Side-chain edits in an antibody against bacterial acylphosphatase

An isoleucine on a loop of bacterial acylphosphatase stood out in the site recognized by this antibody Fv, with the heavy and light chains both gathered around it. Every structure and outcome described here came from computation, and none was measured in an experiment.

Target sequence: MTQQAKVLVFGRVQGVYFRYFTQKKAKALGVVGTVRNLPDGCVEIIAQADSAVLQAMLDWCHKGPITARVDRVEVTELTSDVSLLTFEII

Starting antibody: VH: EVQLVESGGGLVQPGGSLRLSCVASGFTFSDYFMNWVRQAPGKGLEWLSYIYPDGISAYYADSVKGRFTISRDNAKNSMYLQMNSLRAEDTAVYYCVRHTDLEIDGHFTVAFDSWGQGTLVTVSS VL: DIVMTQSPLSLPVTPGEPASISCRSSQSLLSNGYNVLDWYLQKPGQSPQLLIYLGSNRASGVPDRFSGSGSGTDFTLKISRVEAEDVGVYYCMQFVYLHTFGQGTRLEIK

The two are predicted to dock like this:
Amino acid sequence: MTQQAKVLVFGRVQGVYFRYFTQKKAKALGVVGTVRNLPDGCVEIIAQADSAVLQAMLDWCHKGPITARVDRVEVTELTSDVSLLTFEII
Amino acid sequence: EVQLVESGGGLVQPGGSLRLSCVASGFTFSDYFMNWVRQAPGKGLEWLSYIYPDGISAYYADSVKGRFTISRDNAKNSMYLQMNSLRAEDTAVYYCVRHTDLEIDGHFTVAFDSWGQGTLVTVSS
Amino acid sequence: DIVMTQSPLSLPVTPGEPASISCRSSQSLLSNGYNVLDWYLQKPGQSPQLLIYLGSNRASGVPDRFSGSGSGTDFTLKISRVEAEDVGVYYCMQFVYLHTFGQGTRLEIK
């Protein structure tokens, strides 16, 4: 079952390669969506995949790359978008 | 074979500007972070800046923030450093550096894996 | 700002003897259970090359006489038996936030 989530990642997560390694992990798992830095210092991820794959992506977001410190993750369910085909840094 | 070739160094007066270029070959340039690192004569290494593979973001050392701008043109396999408001302490050999990702125990990290030969910038009256 | 301090700055060594280089960080480099610190060697007339990544992992092709240790703020690079080809300047570099090199340690044969 395809699901979409908006994921907000808080901590020392900007300037530590977070967006790059999010894209790398997402592509390896088959997740589509986007990742971007927000002005408040958090990272926003839009992730879409079937339930098991999406959960694997969310589990990764709680850790991030070695260089990051993830303090908190907030997840909001969204409506799926069949037009998403890739995972992009925006 | 990975090659990184810097150019554009030379003599410039204090307060002047200079643009460095780095031409890459032997790898898919658009897949890699790129960096500038400098080494003043007889001194150690100083990291200056890096830029994301697609150019979306760049980061700078405090010593050059606001004066230097890193950029890239992936269609030309090239990276640039625009240096403005140059000072005597900017005199150095400037290296183009690729970093690649590494994986250990299922986790991602980075390392500087390829360096150019450098181009000399001299800031003097 | 993270400051990296190396000692000694100059290290003359007799071939076949051990060498030890210290690197101290002004802040902990521990992140996700890893020490986010690399060691580089710049041989005379050459560009730097990676020796050790994440504090203790030898890069490909690096002889096992090179080892890295330490944690948090204090790190050591050891060469168990120095060879003539080991001459150069050794740098530690943190990348917990951006990148900062130490001042370098010049290893010379005496």

Residues are numbered sequentially along each chain, not by an antibody convention. Antibody residues are marked heavy or light, and all others belong to the target. The isoleucine, Ile66, lay among CDR-H3, CDR-L1 and CDR-L2, while the heavy chain also covered an aromatic patch of Tyr17, Tyr20 and Phe21. Each variant was built on and compared with the best design so far, called the reference.

With tyrosine in place of heavy Phe108 in CDR-H3, predicted binding was enhanced. The ring still lay against Phe21 and Lys24, and the main-chain hydrogen bond to Ile66 remained, but the side chain now reached Trp60 too. The hydroxyl probably extended an already good fit. This variant became the reference.

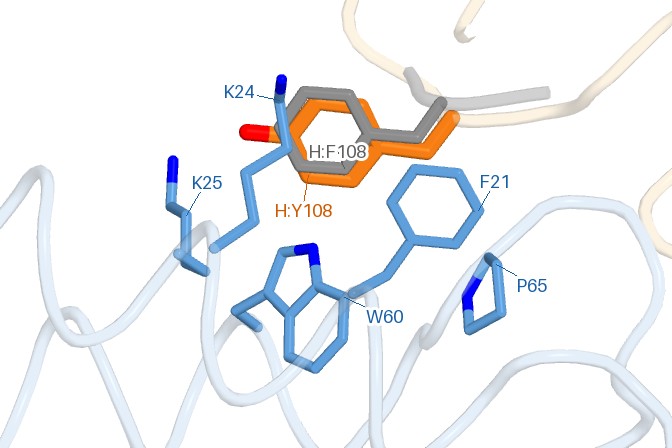
Tyrosine (orange) in place of heavy Phe108 (gray), with target Phe21, Lys24 and Trp60 among the residues in blue. Throughout, dashed lines are the polar contacts of just the one model drawn; the text follows the consensus of the predictions, so the two can differ.

Alanine in place of heavy Thr109 seemed unfavorable to modelled binding. Alanine still touched Ile66, while farther away light Val96 lost its backbone hydrogen bond to Arg12 and light His99 gained packing against Tyr17. The local contacts did not explain the decline, and threonine stayed.

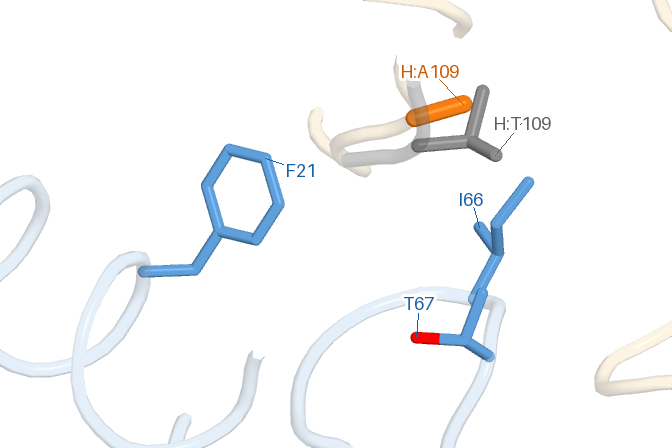
Alanine in place of heavy Thr109, with target Phe21, Ile66 and Thr67.

Putting phenylalanine back in place of heavy Tyr108, together with isoleucine in place of light Ser31, was predicted to hurt greatly. The Trp60 contact disappeared. In CDR-L1, serine had hydrogen-bonded to Arg12 and the backbone of Ile66 and Ala68, which an isoleucine side chain cannot do, and neighboring light Asn32 also lost its bonds to Pro65 and Ile66. Both edits probably contributed, and neither was kept.

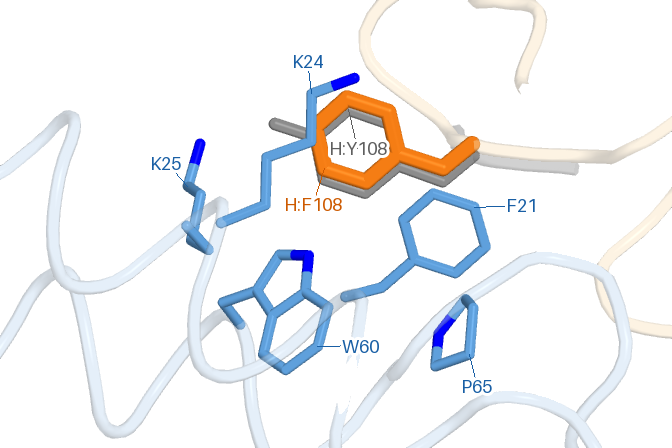
Phenylalanine in place of heavy Tyr108, with target Phe21, Lys24 and Trp60.

After valine went in place of heavy Thr109 and isoleucine in place of light Phe95, computed binding was reduced. The old side chains had rested against Ile66 and Thr67, respectively, whereas the new ones only grazed the target. Fresh contacts with Tyr20 formed elsewhere, but CDR-H2 lost contacts with Gly15, Ile89 and Ile90. The pair was dropped, with each edit's share unknown.

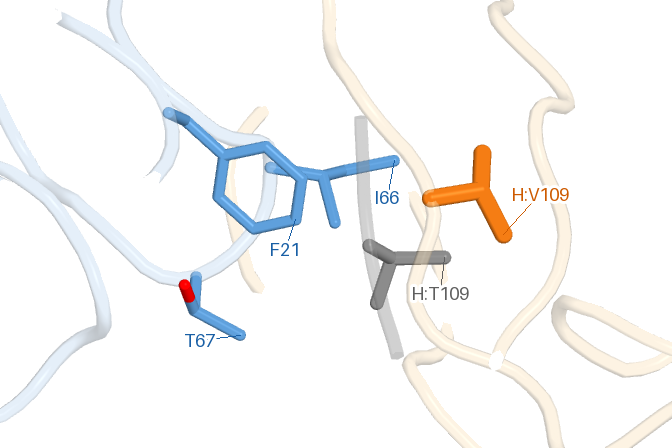
Valine in place of heavy Thr109, beside target Phe21, Ile66 and Thr67.

Glutamate in place of heavy Tyr50 in CDR-H2 appeared to work against predicted binding. Tyrosine had packed against Tyr17 and hydrogen-bonded to the Gly15 backbone. Glutamate kept the packing and bonded to Tyr17 instead, but nearby heavy Tyr52 came away from Arg19, Tyr20 and Ile89. The original ring, which was retained, may have helped position its neighbors.

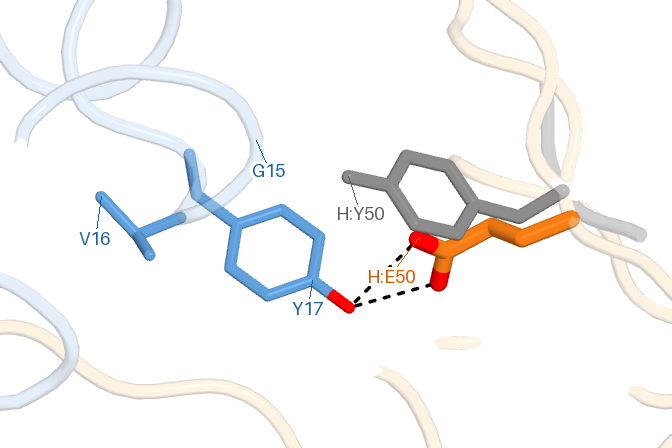
Glutamate in place of heavy Tyr50, with target Gly15, Val16 and Tyr17.

Isoleucine in place of heavy Thr109 seemed to hurt modelled binding badly. Although larger and more hydrophobic, it made less contact with Ile66, and CDR-H2 again lost contacts with Gly15, Ile89 and Ile90. Since the smaller alanine had also fared worse, threonine's particular shape or its hydroxyl may have supported the CDR-H3 conformation. The reference stood.

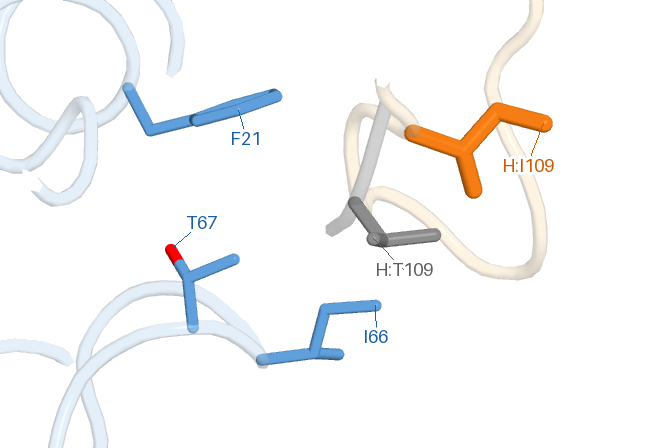
Isoleucine in place of heavy Thr109, near target Phe21, Ile66 and Thr67.

With tryptophan in place of heavy His107 and phenylalanine in place of heavy Val110, predicted binding was essentially unaltered. Tryptophan spread beyond Ile66 onto Lys63 and Pro65, while phenylalanine met Tyr17 and Phe21 as valine had. Losses elsewhere, including the bond from light Ser31 to Arg12, may have offset the added surface. Neither edit was carried forward.

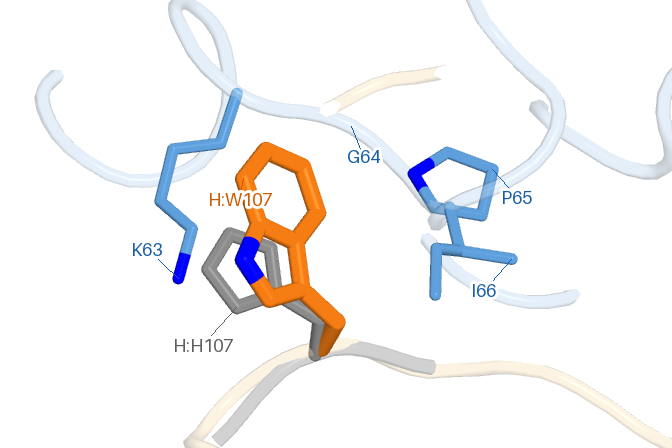
Tryptophan in place of heavy His107, with target Lys63, Gly64, Pro65 and Ile66.

Glutamine in place of heavy His107, combined with isoleucine in place of light Val96, seemed favorable to computed binding. Glutamine lay against Ile66 just as histidine had. In CDR-L3, isoleucine preserved the backbone hydrogen bond to Arg12 and added packing against that residue, whose long side chain offers some nonpolar surface. This was a plausible source of the gain, though neither edit was tested alone. Both entered the reference.

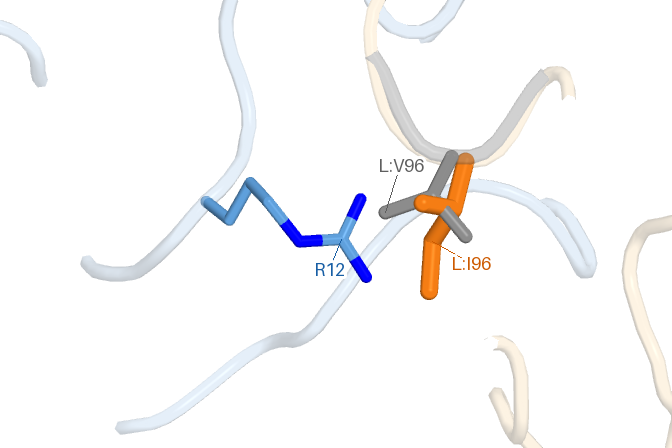
Isoleucine in place of light Val96, beside target Arg12.

Tyrosines in place of heavy Phe33 and light Val36 were predicted to do considerable harm. The first, in CDR-H1, kept the contacts with Tyr17 and Tyr20. The second, in CDR-L1, turned a marginal contact into packing against Ile66 and Thr67, with hydrogen bonds to Arg12 and the Ile66 backbone. However, heavy Ile56 left Ile89 and Ile90, and heavy Tyr108 left Trp60. The added bulk may have shifted the whole antibody, and the variant was discarded.

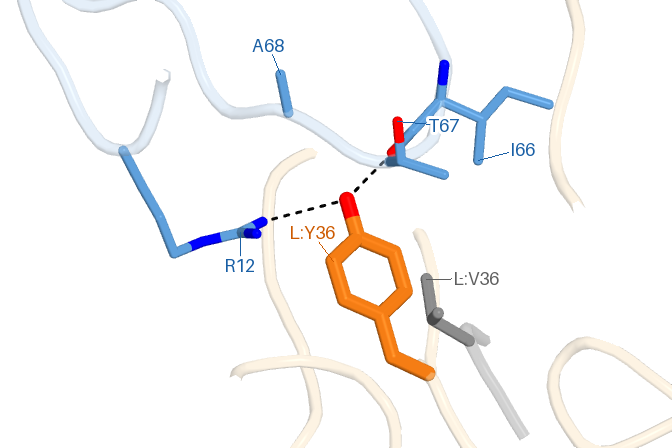
Tyrosine in place of light Val36, with target Arg12, Ile66, Thr67 and Ala68.

After lysine went in place of light Asn32, modelled binding was about the same. Asparagine had hydrogen-bonded to the backbone of Pro65, Ile66 and Ala68. Lysine exchanged the Ile66 bond for one to Lys63 and lay along more of the loop. Either donor apparently suited this stretch of backbone, and asparagine remained.

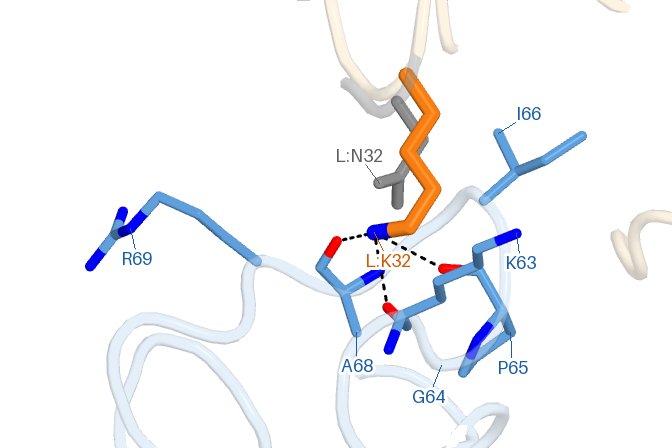
Lysine in place of light Asn32, with target Lys63, Pro65, Ile66 and Ala68.

Glutamine in place of heavy Tyr52, with phenylalanine in place of heavy Thr109, appeared highly unfavorable to predicted binding. The tyrosine ring had covered Arg19, Tyr20 and Ile89, which glutamine scarcely reached. Phenylalanine maintained contact with Ile66, but light Leu54 no longer did. Losing the broad ring was probably costly, although the threonine had already proved sensitive to replacement. Both edits were set aside.

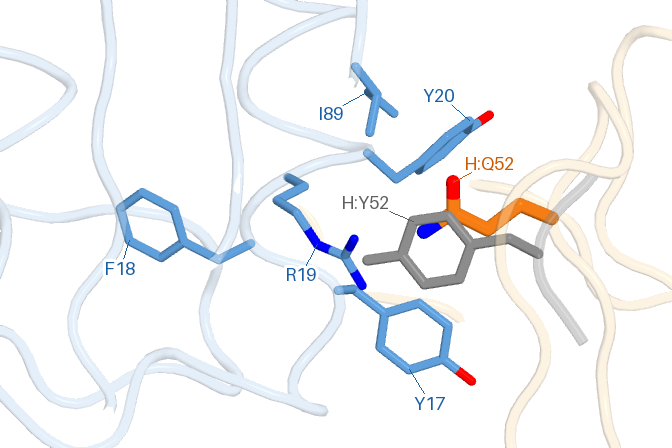
Glutamine in place of heavy Tyr52, with target Arg19, Tyr20 and Ile89.

Asparagine in place of heavy Tyr59 seemed to weaken computed binding sharply. Tyrosine had rested on Gly15 and hydrogen-bonded to both its backbone and Arg19. Asparagine, presumably too short to span the gap, made no lasting contact, and heavy Tyr50 and heavy Ile56 lost contacts as well. Tyrosine was kept.

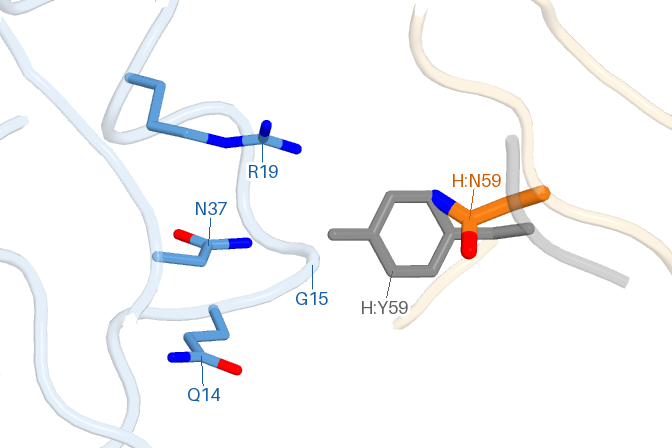
Asparagine in place of heavy Tyr59, with target Gln14, Gly15, Arg19 and Asn37.

With phenylalanine in place of light His99 in CDR-L3, predicted binding was reduced. Histidine had hydrogen-bonded to Tyr17, whereas phenylalanine, lacking ring nitrogens, merely brushed it. Heavy Tyr59 also lost its bond to Gly15. Polarity seemed to matter here more than a ring alone, and histidine stayed.

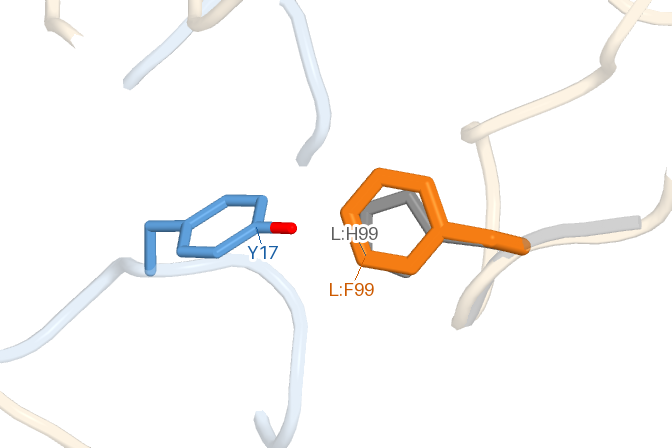
Phenylalanine in place of light His99, beside target Tyr17.

Histidine in place of heavy Val110 and glutamine in place of light Phe95 were together predicted to hurt severely. Histidine held on to Tyr17 but lost Phe21, and glutamine hardly met Thr67, where the phenyl ring had packed. Both edits put polar groups where nonpolar ones had fitted, a likely cause that could not be assigned to either alone. The reference was unchanged.

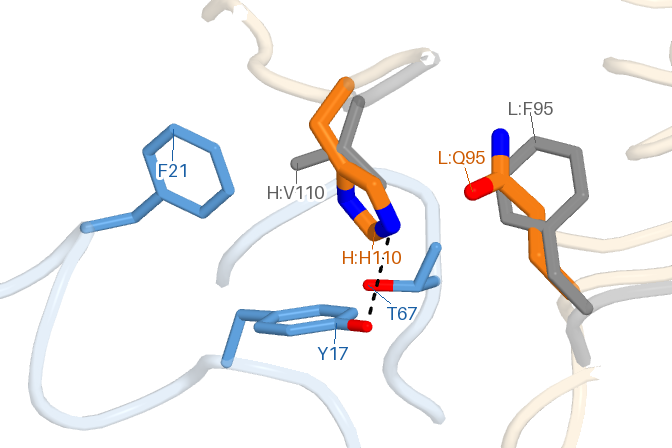
Histidine in place of heavy Val110 and glutamine in place of light Phe95, with target Tyr17, Phe21 and Thr67.

Aspartate in place of heavy His99 in CDR-H3 seemed favorable to modelled binding. Histidine had simply leaned against Tyr17, whereas aspartate formed a hydrogen bond with it, and heavy Tyr108 gained contact with Pro65. A carboxylate is a good acceptor for a tyrosine hydroxyl, which may explain the improvement. This variant became the reference.

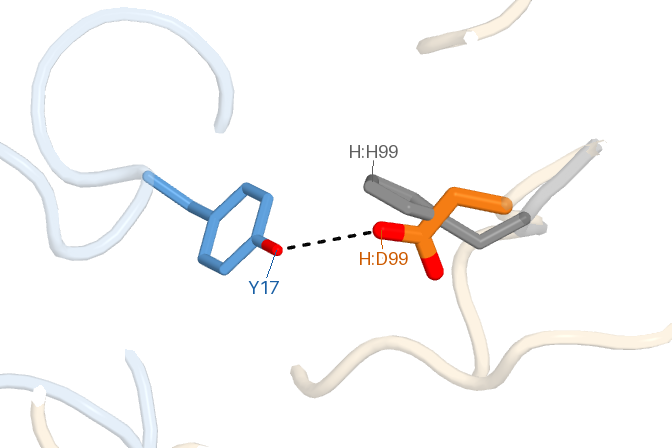
Aspartate in place of heavy His99, beside target Tyr17.

After phenylalanine went in place of heavy Asp101, computed binding was reduced. The ring packed against Tyr20, Phe21 and Lys24, but gave up aspartate's hydrogen bond to Tyr20 and salt bridge with Lys24. Heavy Tyr108 also lost touch with Lys25 and Pro65. Even on this aromatic patch, packing apparently could not replace well-matched polar partners, so aspartate remained.

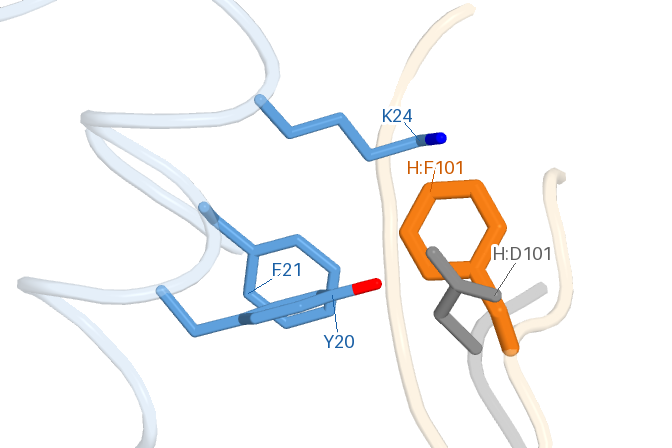
Phenylalanine in place of heavy Asp101, with target Tyr20, Phe21 and Lys24.

The best design overall carried aspartate in place of heavy His99, glutamine in place of heavy His107, tyrosine in place of heavy Phe108 and isoleucine in place of light Val96. It was predicted to bind far better than the starting antibody, and its interface was modelled with confidence.

Final antibody: VH: EVQLVESGGGLVQPGGSLRLSCVASGFTFSDYFMNWVRQAPGKGLEWLSYIYPDGISAYYADSVKGRFTISRDNAKNSMYLQMNSLRAEDTAVYYCVRDTDLEIDGQYTVAFDSWGQGTLVTVSS VL: DIVMTQSPLSLPVTPGEPASISCRSSQSLLSNGYNVLDWYLQKPGQSPQLLIYLGSNRASGVPDRFSGSGSGTDFTLKISRVEAEDVGVYYCMQFIYLHTFGQGTRLEIK

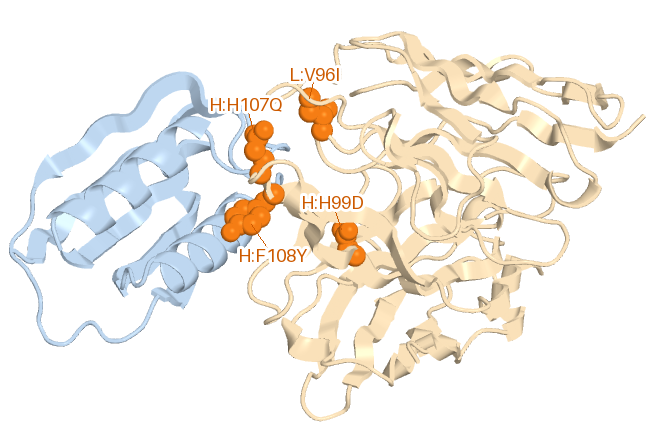
The final complex, with the target pale blue, the antibody pale orange and the side chains that differ from the start as orange spheres.

Around the target's Ile66 loop, the predictions favored tyrosine at heavy 108, threonine at heavy 109 and hydrogen-bond donors facing the backbone, namely serine at light 31 and asparagine or lysine at light 32. Glutamine at heavy 107 and isoleucine at light 96 were favored as a pair. At the aromatic patch, they favored polar partners: heavy Asp99 and light His99 for Tyr17, and heavy Asp101 for Tyr20 and Lys24. The CDR-H2 tyrosines at heavy 50, 52 and 59 covered the surface around Gly15 and Arg19, while heavy Val110 and light Phe95 supplied nonpolar packing. The evidence for heavy 52, heavy 110, light 31 and light 95 came only from paired edits.

The predictions argued against shortening those tyrosines, replacing heavy Thr109 with a nonpolar residue, or trading a hydrogen-bonding side chain for a hydrophobic one. They also gave no reward for bulk that won local contacts while loosening distant ones, such as those of heavy Ile56 with target Ile89 and Ile90.